The target was a bacterial protein containing a putative YkoF thiamin/hydroxymethyl pyrimidine-binding domain. Its site was a largely helical surface with adjoining loops, and the binder was an antibody Fv.

Target sequence: MLITAQFSIYPLKVENYGDYVYDTVRIVKSFGLDVTVGPTSSVTYGDSELIFKAFNEVMRQFEGKVHFVFVITLSNACPKP

Starting Fv: VH: QVHLVQSGSELKKPGASVKVSCKASGYASDILEMKWVRQAPGQGLEWMGWIYIITGKPAYAQGFTGRFVFSLDTSVDTAFLEISSLKTEDTGIYYCATELFGGDDPDDPGLGDEDVWGRGTLVTVSS VL: QSVLTQPPSASGTPGQSVNISCSGSSSYIGNRLVYWYQQLPGTAPKLLIYRAGIRPSGVPDRFSGSKSDTSASLAISGLRSEDEADYYCATFNIEDDESLFGGGTKLTVL

Co-folded model of the target and the binder:
Amino acid sequence: MLITAQFSIYPLKVENYGDYVYDTVRIVKSFGLDVTVGPTSSVTYGDSELIFKAFNEVMRQFEGKVHFVFVITLSNACPKP
Amino acid sequence: QVHLVQSGSELKKPGASVKVSCKASGYASDILEMKWVRQAPGQGLEWMGWIYIITGKPAYAQGFTGRFVFSLDTSVDTAFLEISSLKTEDTGIYYCATELFGGDDPDDPGLGDEDVWGRGTLVTVSS
Amino acid sequence: QSVLTQPPSASGTPGQSVNISCSGSSSYIGNRLVYWYQQLPGTAPKLLIYRAGIRPSGVPDRFSGSKSDTSASLAISGLRSEDEADYYCATFNIEDDESLFGGGTKLTVL
């Protein structure tokens, strides 16, 4: 189904958390999803199965490198601008 | 360890087509996109665009939206660049490249800490 | 026609330091990720510096990078004959996926 996903990542106990934010956005984009980068979070729009695959790949790539909080908000009611 | 193996040199006439292949050996799920780069003789490097591995969706740089087609055959871990209606100015070396994520370097806490390039495919277009 | 401007050549003698510049606008440098590539004669390019100043594994620490709003610089200290190569800056804009190469700089070691 088509959804809007707002997401942000909060790596824990690191000084360079901006690098992890960049890597998260790049991974999501590498699934062919457009990402709007905001000051506190990012937004993507697309097929839910594809979006969940992208988010899973983010978590897989950070496994064993950094502990994180990944905040994800999903809606099927907000069409992508 | 990922290696990119490109197809051999091509000699073509104007108006023909060419298909350059780029096979990933040791290919893992860490490759998310395949980039294509052109280098004309005596010139610098030029991004042509890329193809996303998961979706097969191509993205072309400005100037490469016409005669150039990126494609994949995931059954053999191979990306392709096809150039149709070849012109003499298409002569050059064509590289495939990718950036590896999740490297094992303990001094690099982020992703994308190394790249892999093919050796290049020389395409010569002459009448 | 590159929007990233590099000097076409640079030179030095062994043991010297050399800087290679990459100039542009803030929209092409300051707001983008910056990479440096080394291309030895007859070979494919190799990533030398990424994200303005980080070295991949295996790149000697005599290579360093820096960035300002409108320029980036690759510094090579302790110059060696094997450093004779072409050097390219490149930028990537994560928001629109635009990648650009500079025109390249041929480094000669005398």

Residues were numbered sequentially along each chain, without an antibody numbering scheme. All structures and outcomes were computed, so each verdict came from a model and none from an assay. Every variant was built on and compared with the parent sequence, meaning the best design up to that point.

Light-chain D97P removed a CDR-L3 carboxylate that formed a salt bridge with target K29. The predicted outcome was no change in affinity. Proline made no lasting contact, and heavy-chain E99 lost its salt bridge to target R26, while heavy-chain D30 and F101 gained backbone hydrogen bonds with target Q61 and K65. The K29 bridge appeared dispensable, or its loss was offset. The parent was kept.

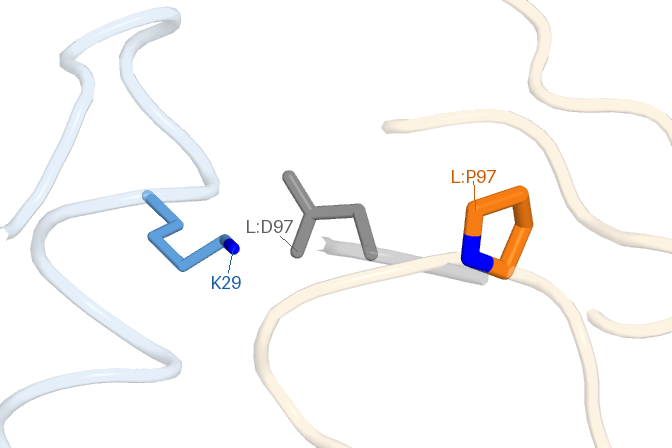
Light-chain D97P beside target K29, with the old side chain gray, the new one orange and target residues blue. Throughout, dashed lines are the polar contacts of just the one model drawn; only those that persist from model to model count as bonds in the text.

Heavy-chain I54G removed a CDR-H2 side chain that rested against target F31. This variant was predicted to bind less tightly than the parent and was dropped. It could not be placed reliably on the target. Glycine offers no side chain to cover an aromatic ring and loosens the backbone, and either effect could have been responsible.

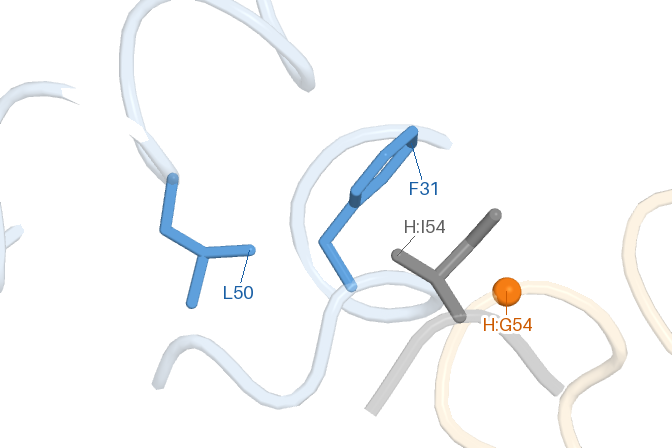
Heavy-chain I54G with target F31 and L50.

Heavy-chain D30G and L32E altered CDR-H1, where D30 paired with target R60 and L32 lay against target I27. Set against the parent, the variant was far inferior in predicted binding and was discarded. Its position on the target was uncertain. Losing a salt bridge and putting a charge beside a hydrophobic residue were both plausible costs, but they could not be separated.

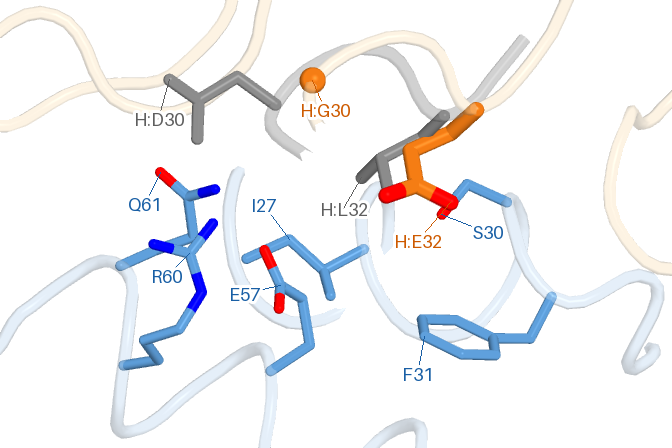
Heavy-chain D30G and L32E with target I27, S30, F31, E57, R60 and Q61.

Light-chain Y35W and I94E came next. Y35, in CDR-L1, hydrogen-bonded to target Y22, while I94, in CDR-L3, packed against target Y22, V25 and R26 and shared a backbone hydrogen bond with K29. A loss of affinity was predicted, and the parent stayed. No dependable binding geometry emerged. Tryptophan lacks the tyrosine hydroxyl, and glutamate may have suited the largely nonpolar patch poorly.

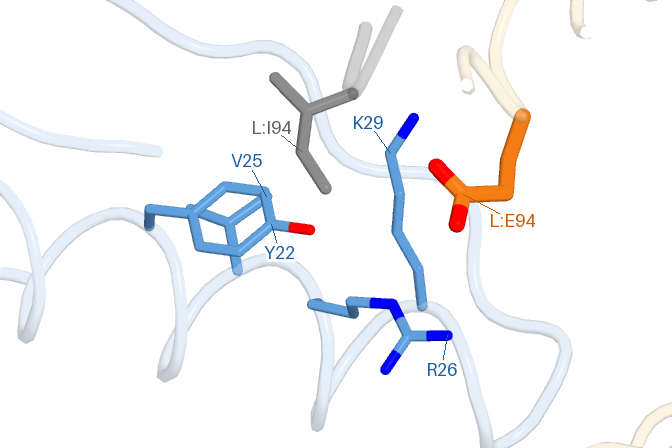
Light-chain I94E, with the variant overlaid on the earlier design's pose, beside target Y22, V25, R26 and K29.

Heavy-chain G103N, at a CDR-H3 position that only grazed target K65, was combined with light-chain I94T, at that same patch. The variant was expected to bind less tightly than the parent and was not retained. Its contacts could not be assigned. Threonine keeps isoleucine's branching but is smaller and more polar, so poorer packing was plausible, although the asparagine may have contributed.

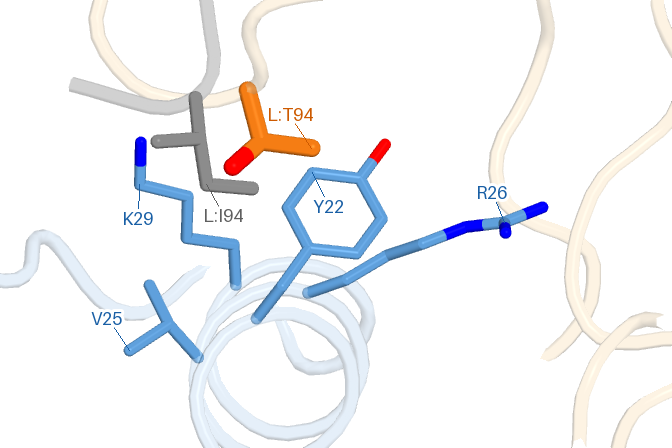
Light-chain I94T with target Y22, V25, R26 and K29.

Heavy-chain Y52F and light-chain Y35L replaced tyrosines that lay against target S30 and hydrogen-bonded to target Y22, respectively. Modelled binding was inferior to the parent's, and both were set aside. The model gave no trustworthy arrangement of the complex. Each substitution removed a hydroxyl, and leucine also gave up the ring, but which loss mattered was unresolved.

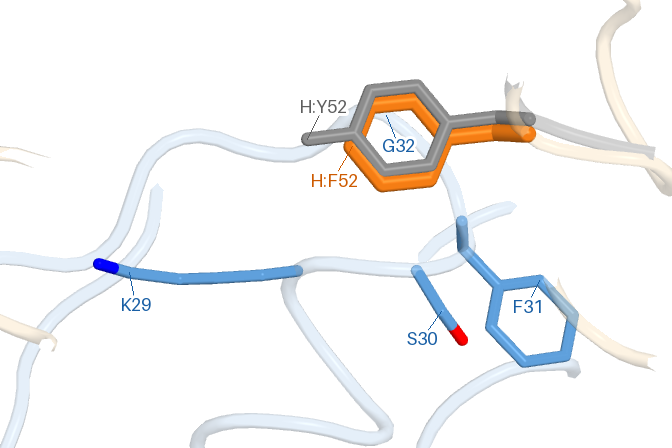
Heavy-chain Y52F with target K29, S30, F31 and G32.

Heavy-chain Y52V shortened the CDR-H2 residue on target S30. It came with light-chain E95S, in CDR-L3, where glutamate touched target V37 and made a backbone hydrogen bond with K29. The prediction was a large loss of affinity, leaving the parent in place. Again the complex was poorly defined. The shorter side chains may have failed to reach the surfaces their predecessors covered.

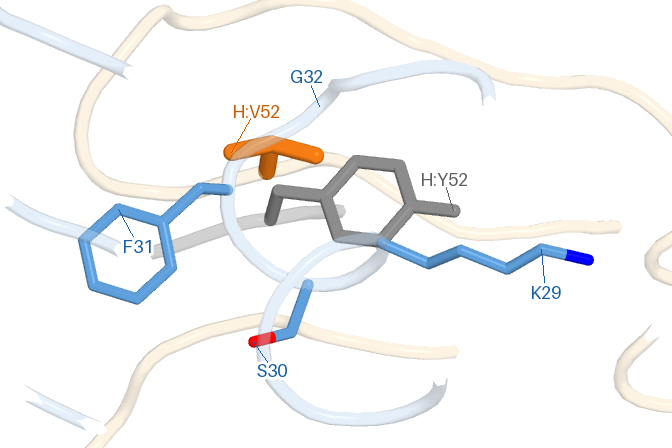
Heavy-chain Y52V with target K29, S30, F31 and G32.

Heavy-chain F101I and P109G both lay in CDR-H3, where F101 packed against target R26 and Q61 and P109 brushed Y20 and K65. The variant was predicted to bind far more tightly and became the parent. I101 contacted target D23, I27, Q61 and F62 and made a backbone hydrogen bond with K65. G109 had no persistent contact, and heavy-chain E99 lost its salt bridge to target R26. Isoleucine may have fitted between the helices better than a flat ring, or glycine may have let the loop settle.

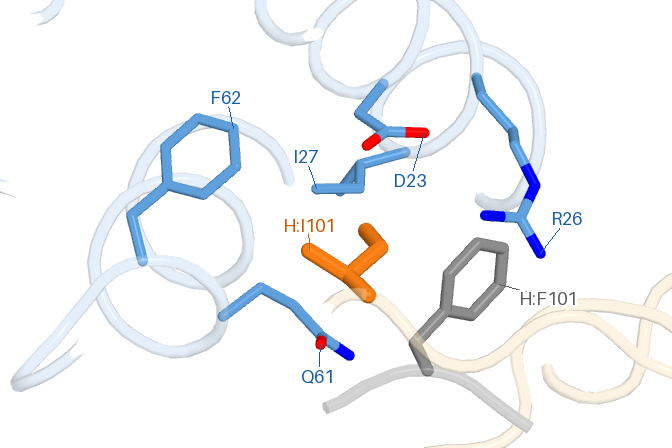
Heavy-chain F101I with target D23, R26, I27, Q61 and F62.

Heavy-chain I54H revisited the isoleucine on target F31. Predicted binding was indistinguishable from that of the parent, which was kept. Histidine still packed against F31. Taken with the glycine variant, this suggested that the position needed some bulk but tolerated different shapes and polarities.

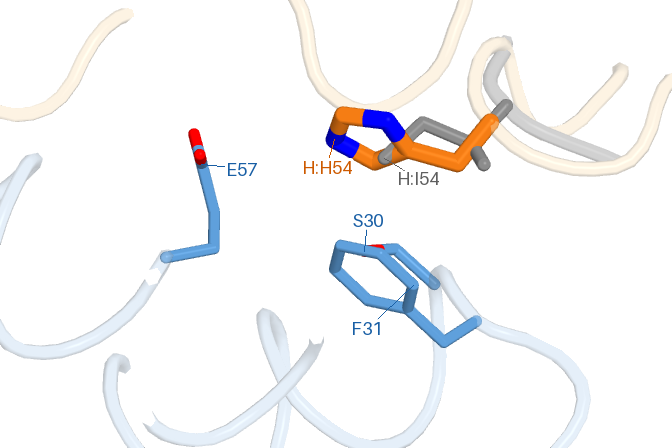
Heavy-chain I54H with target S30, F31 and E57.

Heavy-chain T55Y, in CDR-H2, and light-chain L33F, in CDR-L1, enlarged residues touching target F31 and Y22, respectively. A large loss of affinity was predicted, and neither was carried forward. Both rings kept those partners, but heavy-chain D30, L32 and I101 lost their respective contacts with target R60, S30 and F62. Added bulk at one or both positions may have shifted the Fv.

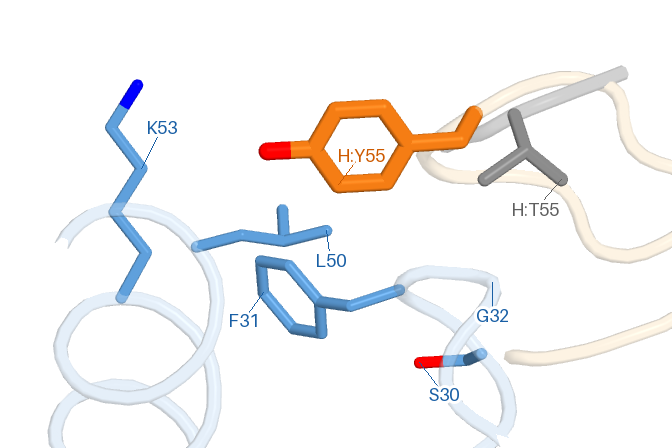
Heavy-chain T55Y with target S30, F31, G32, L50 and K53.

Heavy-chain G102S and light-chain I54V changed peripheral residues, the first in CDR-H3 skimming target K65 and the second in CDR-L2 skimming target N16 and D19. The variant was expected to bind about as tightly as the parent, which remained. Serine lightly touched target Y20 and K65, and valine had no stable contact. These modest changes at the rim probably altered little buried surface.

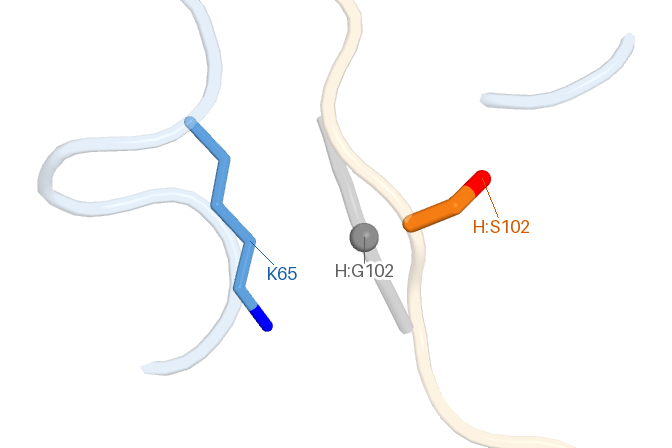
Heavy-chain G102S beside target K65.

Heavy-chain T55S trimmed a methyl group from the residue on target F31, and heavy-chain D104V removed a CDR-H3 charge in marginal contact with target K65. Predicted binding was superior, and the pair entered the parent sequence. S55 still touched F31 and now hydrogen-bonded to the backbone of target S30 through both its hydroxyl and its main chain. V104 only grazed target Y20 and K65. Elsewhere, heavy-chain K57 paired with target D34, and light-chain E95 reached target T36. Serine may have allowed CDR-H2 a closer approach, though its effect was not isolated.

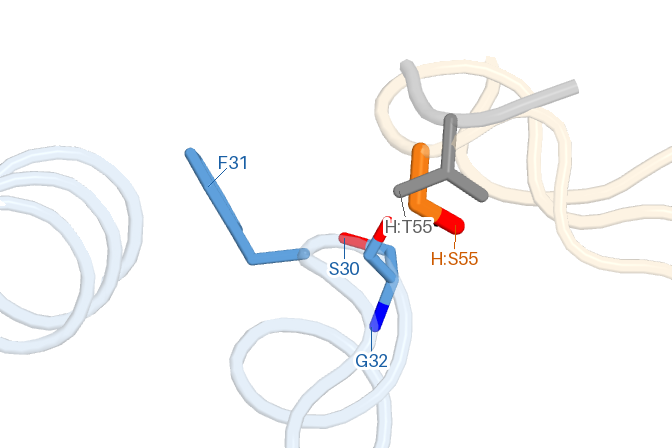
Heavy-chain T55S with target S30, F31 and G32.

Heavy-chain D30H replaced the aspartate paired with target R60. The predicted outcome was a loss of affinity, so aspartate stayed. Histidine hydrogen-bonded to target Q61 instead, and heavy-chain I101 lost contact with target D23, F62 and K65. A small acidic residue seemed to suit this spot, perhaps partly by helping to seat the neighboring CDR-H3.

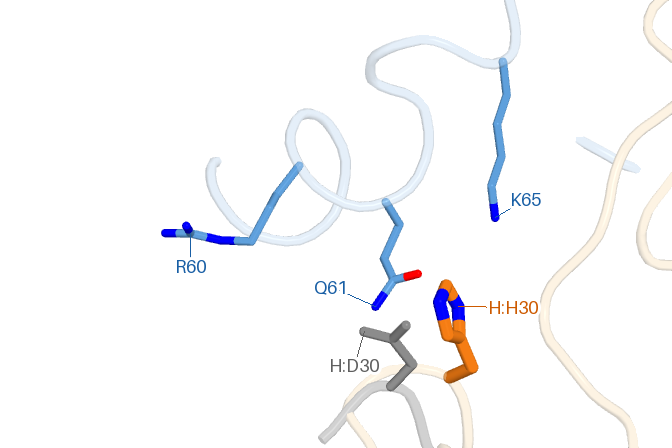
Heavy-chain D30H with target R60, Q61 and K65.

Heavy-chain E33W removed a CDR-H1 salt bridge to target R26, and heavy-chain Y52Q removed the ring lying over target K29 and S30. The variant was predicted to bind far less tightly and was discarded. W33 packed against R26 and S30, while Q52 touched S30 and hydrogen-bonded to the K29 backbone. Heavy-chain E99 regained its bridge to R26, but heavy-chain L32 lost contact with that arginine and S55 lost both bonds to S30. The new contacts apparently could not make up for the lost charge pair and the disturbed CDR-H2.

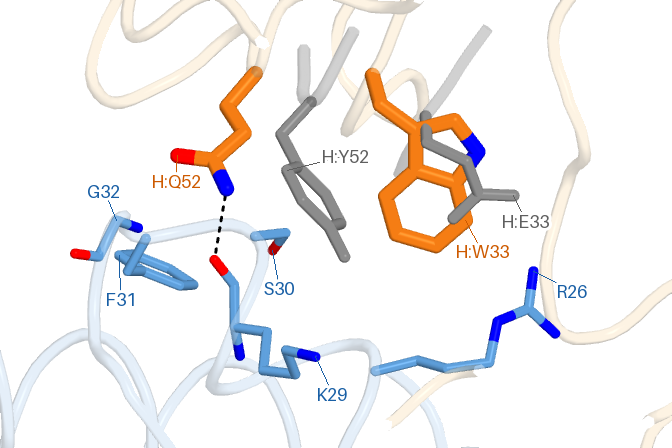
Heavy-chain E33W and Y52Q with target R26, K29, S30, F31 and G32.

Heavy-chain L32Y changed the CDR-H1 leucine that packed against target R26, I27 and S30. Set against the parent, its modelled binding was superior, and it was adopted. Tyrosine covered target I27, S30, E57 and Q61, hydrogen-bonded to the last two and made a backbone hydrogen bond with S30. Heavy-chain D30, I54 and E99 gained hydrogen bonds with target Q61, S30 and Y22, respectively, and light-chain R51 was no longer close to the like-charged target R26. Heavy-chain I101 gave up target F62 and K65. The ring probably preserved nonpolar packing while carrying a hydroxyl to polar partners beyond leucine's reach.

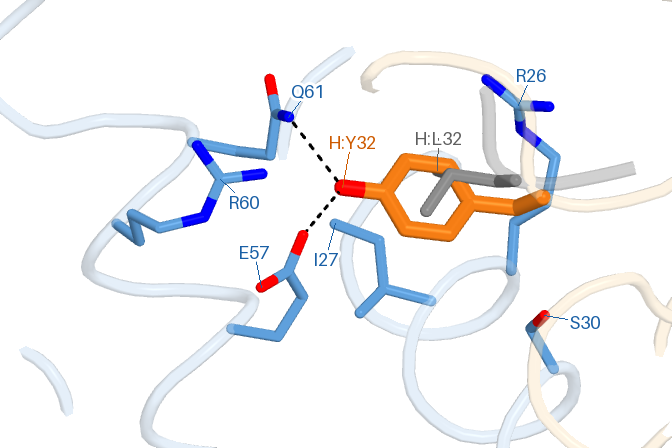
Heavy-chain L32Y with target R26, I27, S30, E57, R60 and Q61.

This variant was the best overall, with a confidently modelled interface and far better predicted binding than the starting Fv. It carried heavy-chain L32Y, T55S, F101I, D104V and P109G.

Final Fv: VH: QVHLVQSGSELKKPGASVKVSCKASGYASDIYEMKWVRQAPGQGLEWMGWIYIISGKPAYAQGFTGRFVFSLDTSVDTAFLEISSLKTEDTGIYYCATELIGGVDPDDGGLGDEDVWGRGTLVTVSS VL: QSVLTQPPSASGTPGQSVNISCSGSSSYIGNRLVYWYQQLPGTAPKLLIYRAGIRPSGVPDRFSGSKSDTSASLAISGLRSEDEADYYCATFNIEDDESLFGGGTKLTVL

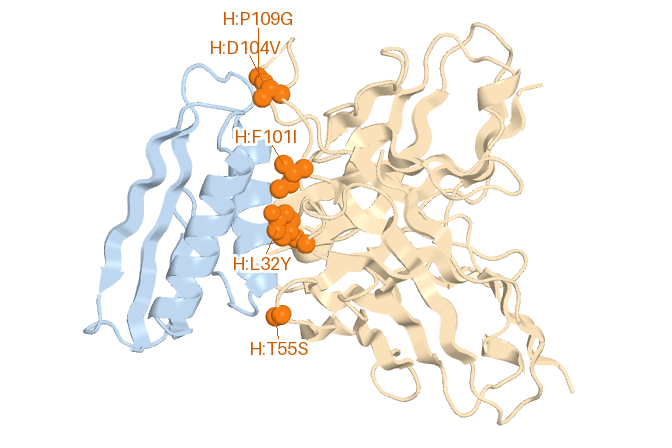
The final complex, with the target pale blue, the binder pale orange and side chains differing from the start shown as orange spheres.

The predictions favored a binder that covered the target helix from Y22 to F31 and reached across to E57 and Q61. On the heavy chain, they favored tyrosine at 32, combining packing with hydrogen bonds, aspartate at 30 near target R60 and Q61, and a side chain of some bulk at 54 against target F31. Isoleucine at 101 against target I27 and a small serine at 55 beside the target S30 backbone also featured, although each arrived with a second substitution.

Evidence from paired substitutions also supported keeping heavy-chain E33 opposite target R26, heavy-chain Y52 over target K29 and S30, and light-chain L33, Y35 and I94 around target Y22. The light-chain D97 salt bridge and the rim positions heavy-chain 102 and light-chain 54 tolerated the changes tried. The predictions disfavored glycine at heavy-chain 54 and histidine at heavy-chain 30, as well as variants that put polar residues at light-chain 94, introduced a charge at heavy-chain 32, or crowded heavy-chain 55 and light-chain 33 with aromatic rings.